# Minibinder design against a dinitrogenase iron-molybdenum cofactor biosynthesis domain-containing protein from Campylobacterota

Target sequence: MKFAAPFKMNKEESAITKVLGKAKYFGIYDDASNQMKVIENKETGGPAIFFELQKEGVEVLLTPHAGPGAVRAAAQTGIRMFYCGSERKLLLEAVKEFQEGKYPEITAGNFQSFH

Starting binder: SEEEYVLDLAMFYFRYNPRYRGAFNRAMAAHQRQPGESDDAYLDRIFALLREMAARYGVTPEEHESFDPDD

Predicted structure:
């Protein structure tokens, strides 16, 4: 399964950034191969990144925030978003906690509740 | 759409800016999802709310695009 998160820096050890819509980088982790890579979001402020993540085979986006535009883009691409909390963390830490069942799914009905 | 995604930035700005946070929280409480409302219909109402707030407060794309809560 491939996981993504919005990254603050172009580094595999980047912290997850709080502002999904402004994220310049996204980390992608494949738990089947235990490999990670970082991609650049060349069109920040738009939904194009969701289609790039879909092309990469990402199934789950772990994020500390999502607005209604992200909810719509996720629905259009089949990517499921989960609230990974507001505290600073790395993608591998968030994946571990996700696999432990700790994160709620972000939907049209609840996105406003996560901050 | 691209405009809808830009409105996510406005939402983040209103939610985390102390100047607007109170008005934003009251508006969101007044715009809860209705029974039987589709996801798309509800999201459209929230986009309309965000457009109205951006116009009412004179918030420009440059202003909310430069906002960084990590600073």
């Amino acid at each position: 399964m491939k996981f993504a998160a919005p990254f603050k820096m172009n580094k595999e050890e980047s912290a997850i950034t709080k502002v999904l819509g402004k994220a310049k980088y996204f980390g992608i982790y494949d738990d089947a191969s235990n490999q990670m890579k970082v991609i650049e979001n060349k069109e920040t402020g738009g939904p194009a990144i969701f289609f790039e993540l879909q092309k990469e085979g990402v199934e789950v986006l772990l994020t500390p925030h999502a607005g209604p535009g992200a909810v719509r883009a996720a629905a259009q691409t089949g990517i499921r978003m989960f609230y990974c909390g507001s505290e600073r963390k790395l993608l591998l830490e968030a994946v571990k906690e996700f696999q432990e069942g700790k994160y709620p799914e972000i939907t049209a009905g609840n996105f406003q509740s996560f901050h | 759409s691209e405009e809808e995604y830009v409105l996510d930035l406005a939402m983040f700005y209103f939610r985390y800016n102390p100047r607007y946070r109170g008005a934003f929280n009251r508006a969101m409480a007044a715009h809860q999802r209705q029974p039987g409302e589709s996801d798309d219909a509800y999201l459209d109402r929230i986009f309309a709310l965000l457009r109205e707030m951006a116009a009412r407060y004179g918030v420009t794309p440059e202003e909310h695009e430069s906002f960084d809560p990590d600073d």

All structures and outcomes here are predictions from a structural model, unverified by measurement.

## Mutant 1: H64L

Binder H64, in helix 4, only grazes target K22. According to the structural model, H64L increases binding, and it becomes the running best. Leucine also just grazes K22. Elsewhere, binder L50 gains target P68, while binder Y5 loses target F50, G69 and A70. These contacts do not explain the gain.

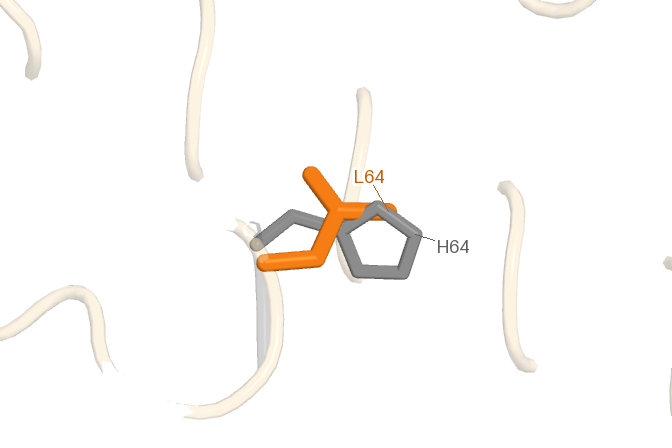
H64L, with the old side chain gray and the new one orange; target residues, blue in close-ups, are too distant to appear here. Throughout, dashed lines are the polar contacts of just the one model drawn; the description keeps to bonds found in a majority of the models.

## Mutant 2: S66A

S66, also in helix 4, brushes target K22. Once S66A is in the sequence, predicted affinity is about unchanged, and the running best stays. Alanine makes the same faint contact, so the hydroxyl probably contributes little.

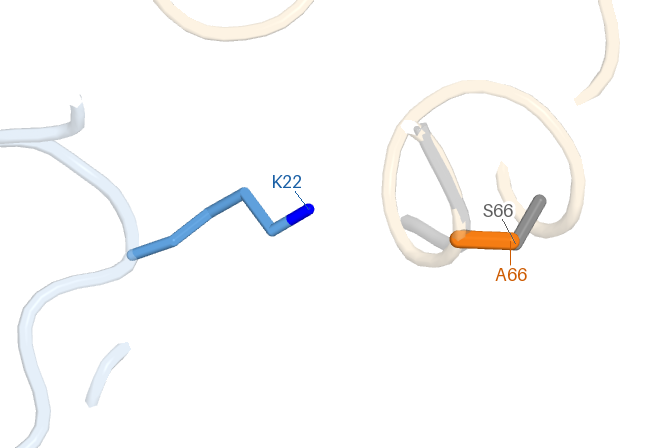
S66A beside target K22.

## Mutant 3: Y5N, D40Q, E65Q

Y5 in helix 1 lies against target G45 and G46. D40 in helix 3 holds target R72 by a salt bridge and a backbone hydrogen bond, and the backbone of E65 in helix 4 bonds to target K22. This mutant is predicted to bind less tightly than the running best, and is dropped.

N5 hydrogen-bonds to the target's T44 backbone and touches T44, G45 and P47. Q65 keeps its bond, but Q40 hardly reaches R72. Losing the ring over the glycines, the hold on R72, or both could be responsible.

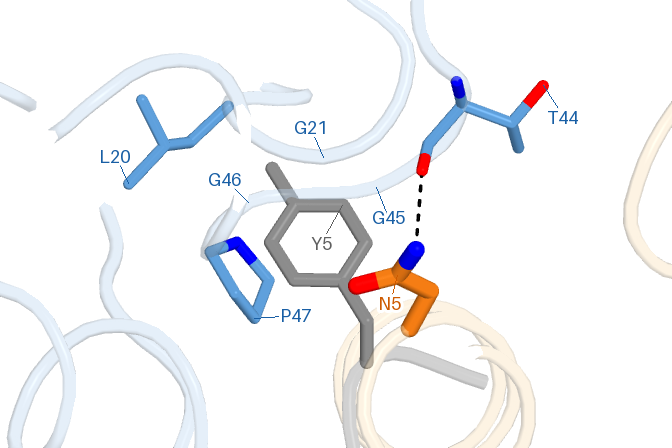
Y5N near target T44, G45, G46 and P47.

## Mutant 4: D8Y, F12Q, Y42S

In helix 1, D8 hydrogen-bonds to the backbone of target G69 and A70, and F12 covers target K18, V19 and H65. Y42 in helix 3 touches target A108 and bonds to Q112. If these replacements go ahead, the running best is predicted to remain by far the better binder. The model finds no reliable pose, perhaps because the backbone bonds and two aromatic contacts are disturbed at once.

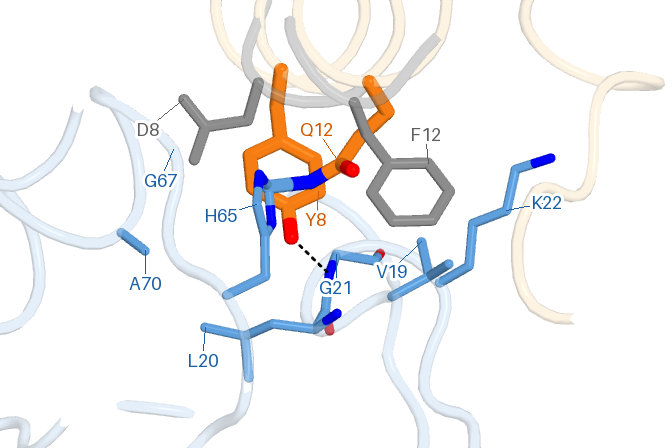
D8Y and F12Q near target V19, H65, G67 and A70.

## Mutant 5: D39E, F47Y

In helix 3, D39 rests on target A108, and F47 on target P68 and G69. In this mutant, the modelled bond with the target is weaker than in the running best, which stays. E39 keeps its contact, while Y47 touches P68 and hydrogen-bonds to the G69 backbone. That bond may not repay burying a hydroxyl, though D39E could also contribute.

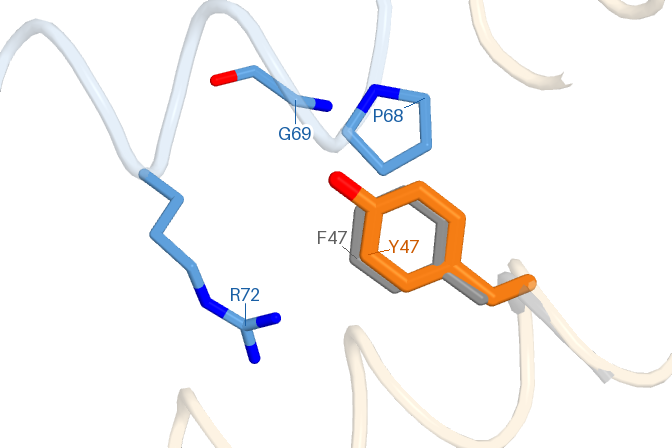
F47Y beside target P68, G69 and R72.

## Mutant 6: E4S, L9F, L43F

In helix 1, E4 forms a salt bridge with target R72, and L9 touches target G21 and K22. L43 in helix 3 nestles among target P68, V71, R72, A108 and F111. According to the model, these replacements greatly decrease binding, so none is kept.

S4 loses the bridge, F9 adds target G45, and F43 keeps leucine's partners. Nearby, binder D40 loses its backbone bond, and binder Y42 and I46 each lose a contact, suggesting that the larger ring displaces helix 3.

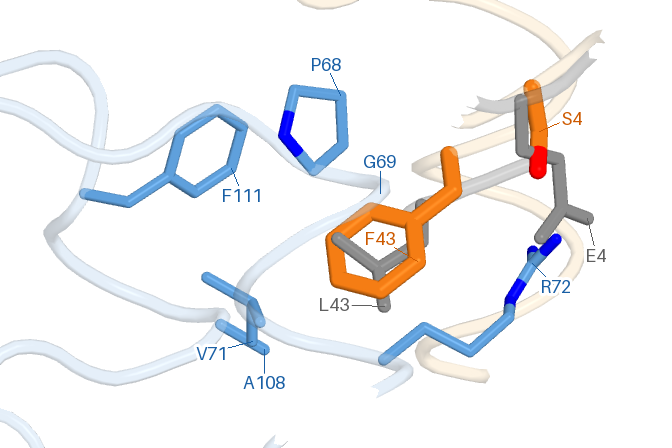
L43F and E4S near target P68, V71, R72 and F111.

## Mutant 7: E2S, Y16L, D40E

In helix 1, E2 has no lasting target contact, and Y16 skims target P64, H65 and H115. D40 pairs with target R72. With these replacements, expected affinity is about unchanged, and the running best stays. E40 preserves both links to R72, S2 grazes target G45 and P47, and L16 makes no stable contact. Little seems to be gained or given up.

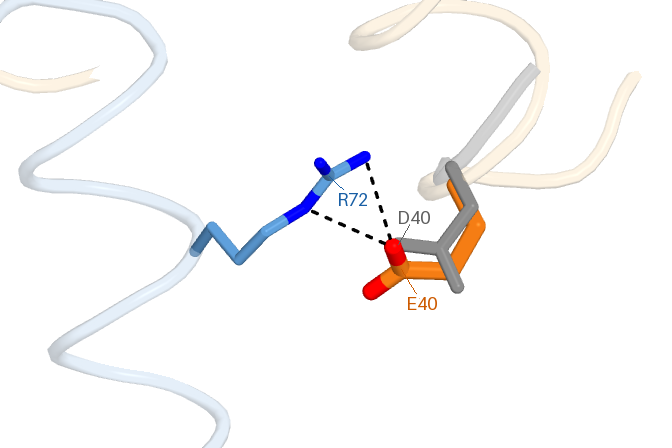
D40E beside target R72.

## Mutant 8: M11F, Y16F, F47M

M11 in helix 1 touches target F111 and Q112, Y16 skims target H65 and its surroundings, and F47 covers target P68 and G69. This mutant is predicted to bind more tightly than the running best, and all three replacements are carried forward.

F11 keeps methionine's partners and adds target H65, G67 and P68. F16 settles against target H65 and H115, while M47 retains only P68. Broader nonpolar packing is a plausible cause, but no single replacement can be credited.

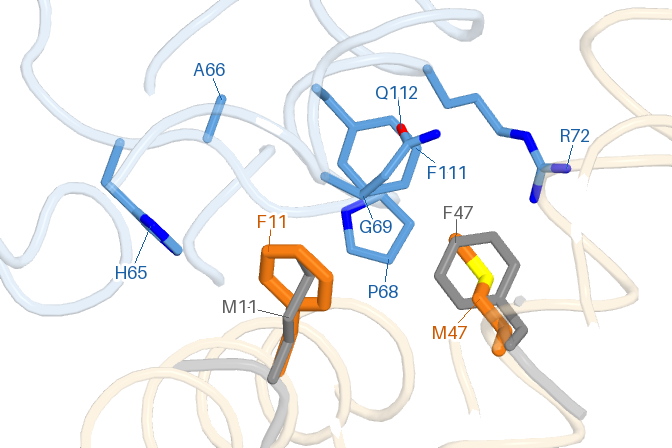
M11F and F47M near target H65, P68, F111 and Q112.

## Mutant 9: F12E, M47F, L64K

F12 covers target K18, V19 and H65, M47 touches target P68, and L64 grazes target K22. If these replacements go ahead, the running best is expected to remain much the better binder.

E12 keeps V19 and bonds to the target's G21 backbone, but loses K18 and H65. F47 regains target G69, and the K64 backbone bonds to K22. Placing a charge against nonpolar V19 may cost more than these bonds return.

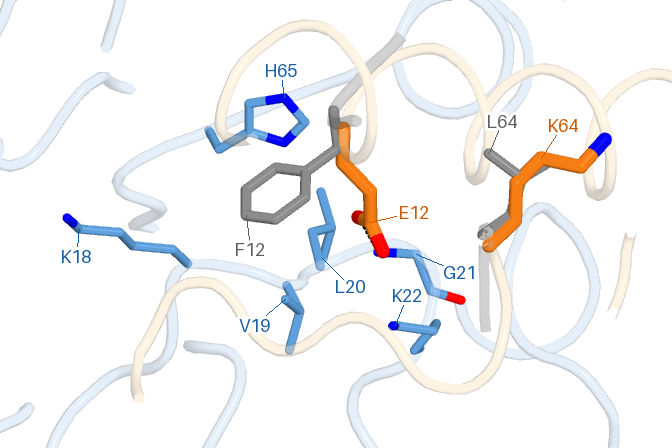
F12E and L64K near target K18, V19, K22 and H65.

## Mutant 10: D8Y, R33H

D8 bonds to the backbone of target G69 and A70, while R33, in a loop, brushes target A108 and G109. The mutant's predicted bond with the target is far weaker than the running best's, and it is discarded.

H33 sits closer to both partners. Y8 spreads over target G21, G45, G46, G69 and A70 but makes neither hydrogen bond. Exposed backbone amides suit a small carboxylate, and extra packing probably cannot substitute.

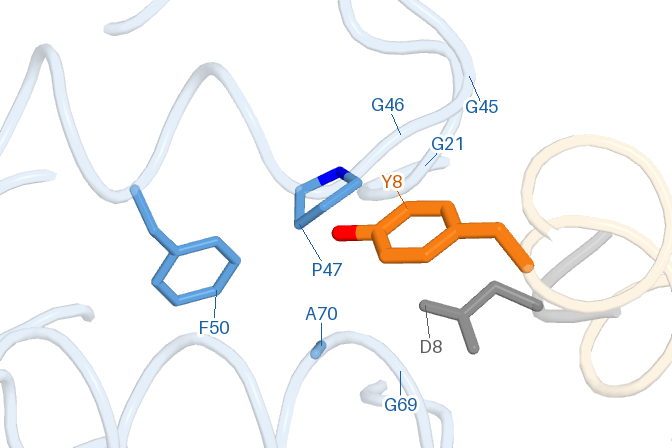
D8Y among target G21, G45, G46, G69 and A70.

## Mutant 11: D40N

D40 has a salt bridge and a backbone bond to target R72. According to the model, D40N leaves binding essentially unaffected, and is not adopted. Neutral N40 still hydrogen-bonds to R72, so the charge appears dispensable, perhaps because binder E4 and D44 also pair with that arginine.

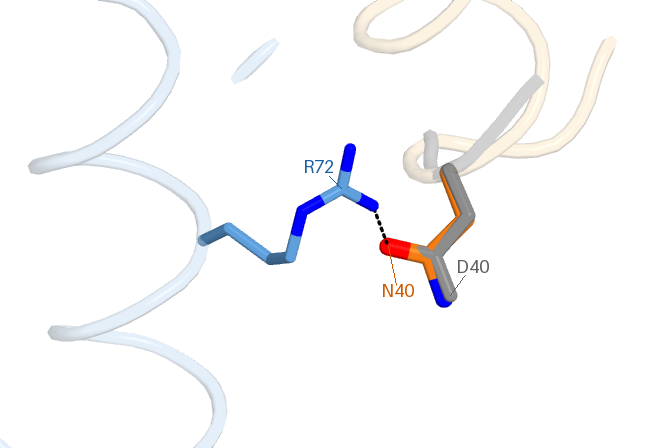
D40N beside target R72.

## Mutant 12: E4L, F12M

E4 bridges to target R72, and F12 covers target K18, V19 and H65. Once both replacements are in, computed affinity is about the same, and the running best stays. L4 gives up the bridge and merely grazes target P47. M12 keeps V19 and H65, suggesting that position 12 needs nonpolar bulk more than a ring.

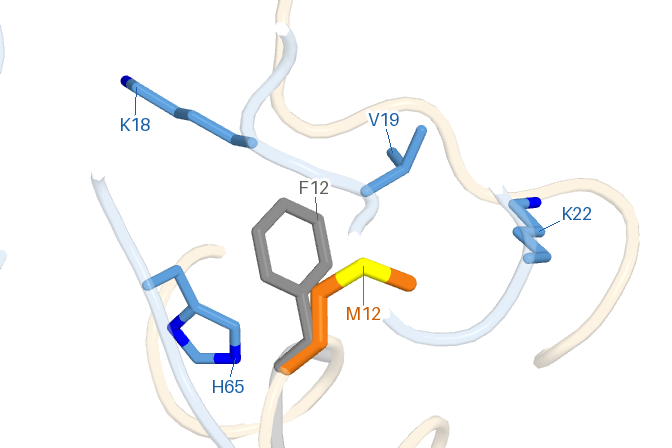
F12M near target K18, V19 and H65.

## Mutant 13: D8T, L43M

D8 bonds to the backbone of target G69 and A70, and L43 fills the site between target P68, V71 and F111. This mutant is expected to bind far less tightly than the running best, and is dropped. No trustworthy pose emerges. Threonine lacks the carboxylate and methionine lacks leucine's branched shape, and either could matter.

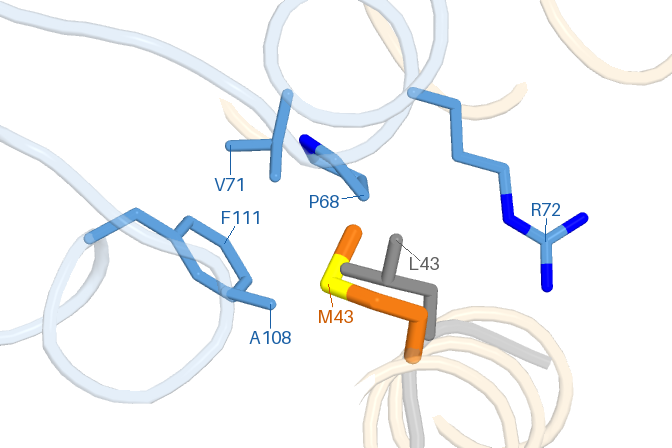
L43M near target P68, V71 and F111.

## Mutant 14: R15H, L43D, L50R

R15 in helix 1 bonds to the target's Q112 backbone and touches H115. L43 and L50, in helix 3, both contact target P68. If these replacements go ahead, the running best is predicted to stay far ahead. The model cannot place the mutant with confidence, plausibly because two charges now face a nonpolar surface.

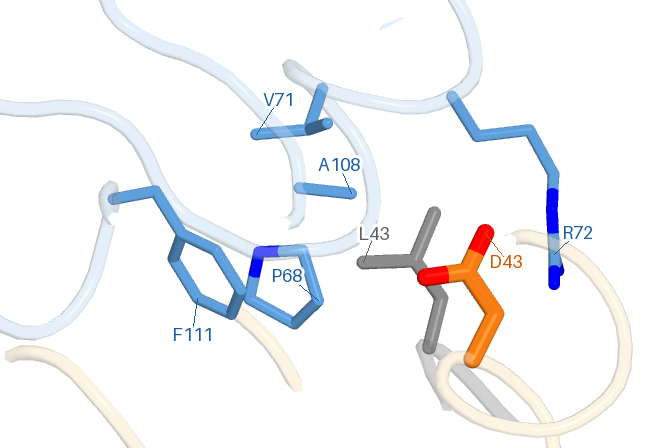
L43D, laid onto the running best's pose, near target P68, V71 and F111.

## Mutant 15: E4D, R33K

E4 bridges to target R72, and R33 brushes target A108 and G109. In this mutant, the modelled bond with the target is stronger, and it becomes the running best.

D4 trades the bridge for contact with target G69, and K33 rests on G109. The backbone of binder M28 gains a bond to target Q112, and binder Y42 regains A108. The shorter side chains may let the binder seat better, though their effects are not separated.

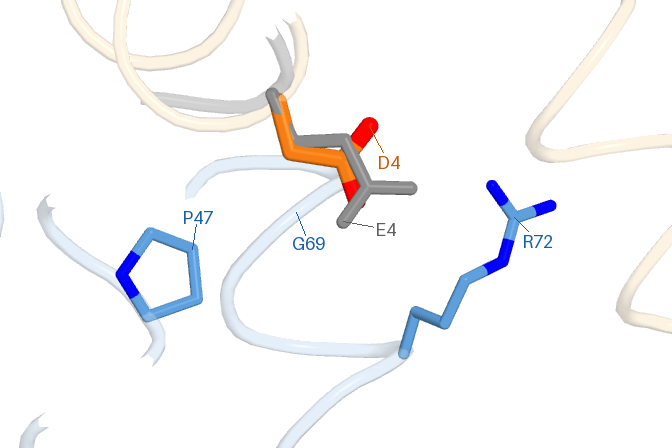
E4D near target P47, G69 and R72.

## Mutant 16: F11M, F12D, E65K

F11 spans target H65, G67, P68, F111 and Q112, and F12 covers target K18, V19 and H65. The backbone of binder E65 bonds to target K22. According to the model, these replacements decrease binding, so none is kept.

M11 retains only F111 and Q112, and D12 only a hydrogen bond to H65. K65 keeps the backbone bond, so lost packing by the two rings is the likelier cause.

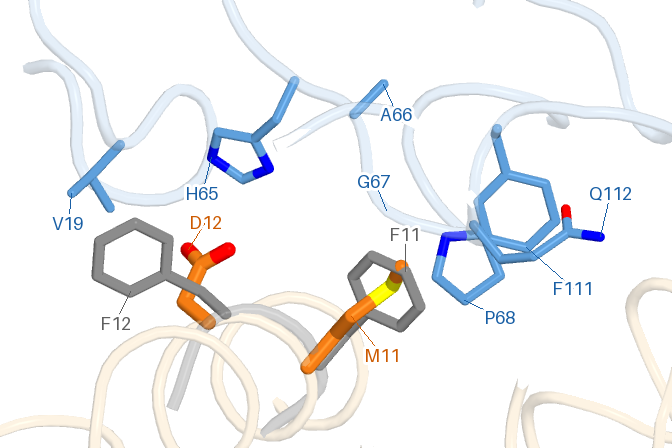
F11M and F12D near target V19, H65, P68 and F111.

## Mutant 17: L43H

L43 sits among target P68, V71, R72 and F111. Once L43H is in the sequence, predicted affinity is much lower, and the running best stays.

Histidine bonds to the P68 backbone and keeps most neighbors, but binder D40 loses its salt bridge and binder Y42 shifts off target A108 and F111. This lone replacement shows that position 43 is sensitive in itself, probably to both shape and polarity.

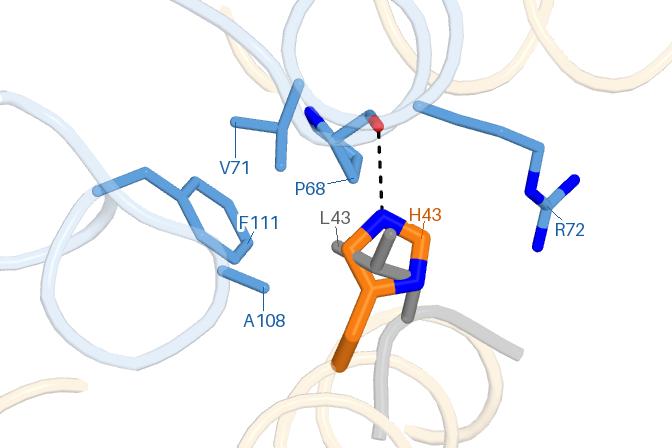
L43H among target P68, V71, R72 and F111.

## Mutant 18: D44E, E65M

D44 in helix 3 bridges to target R72, and the backbone of binder E65 bonds to target K22. This mutant is predicted to bind about as tightly as the running best, which stays. Both interactions survive, although binder D40 loses its bridge. A backbone bond presumably depends little on the side chain.

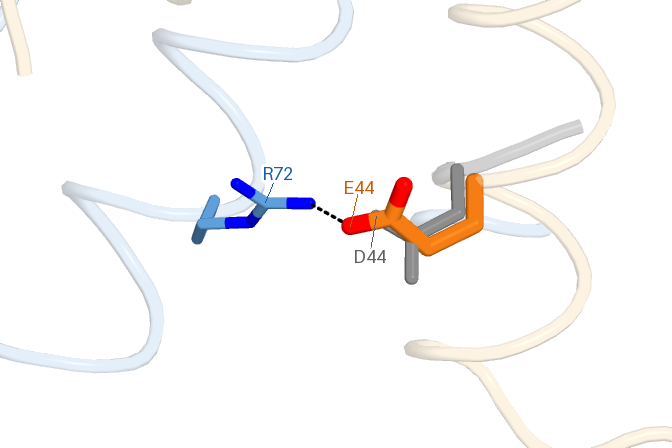
D44E beside target R72.

## What the target wants

The best design overall is mutant 15, carrying E4D, M11F, Y16F, R33K, F47M and H64L. It is predicted to bind far better than the starting binder.

Final binder: SEEDYVLDLAFFYFRFNPRYRGAFNRAMAAHQKQPGESDDAYLDRIMALLREMAARYGVTPEELESFDPDD

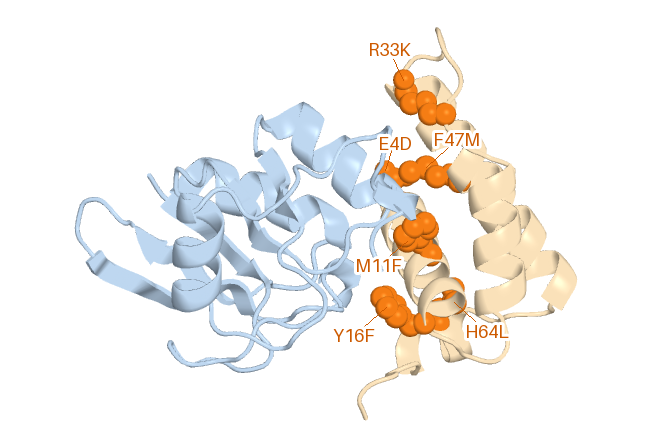
The final complex, with the target pale blue, the binder pale orange and side chains that differ from the start as orange spheres.

The predictions favor nonpolar cover over target P68, V71 and F111, supplied by binder F11, L43, I46, M47 and L50. Leucine is preferred at 43, as every mutant replacing it fares far worse. The same holds for aspartate at binder position 8, which bonds to the backbone of target G69 and A70, although it is never replaced alone.

Target V19 and H65 appear to want a large nonpolar residue, phenylalanine or methionine, at binder position 12. Binder Y5 covers target G45 and G46, while binder R15 and Y42 hydrogen-bond to target Q112. Target R72 suits acidic partners at binder positions 40 and 44, but does not seem to need every salt bridge. Binder positions 65 and 66 look tolerant.

The predictions argue against rings or charges at 43, polar residues at 12, and giving up the backbone bonds of D8. An added hydrogen bond is not expected to make up for disturbed nonpolar packing.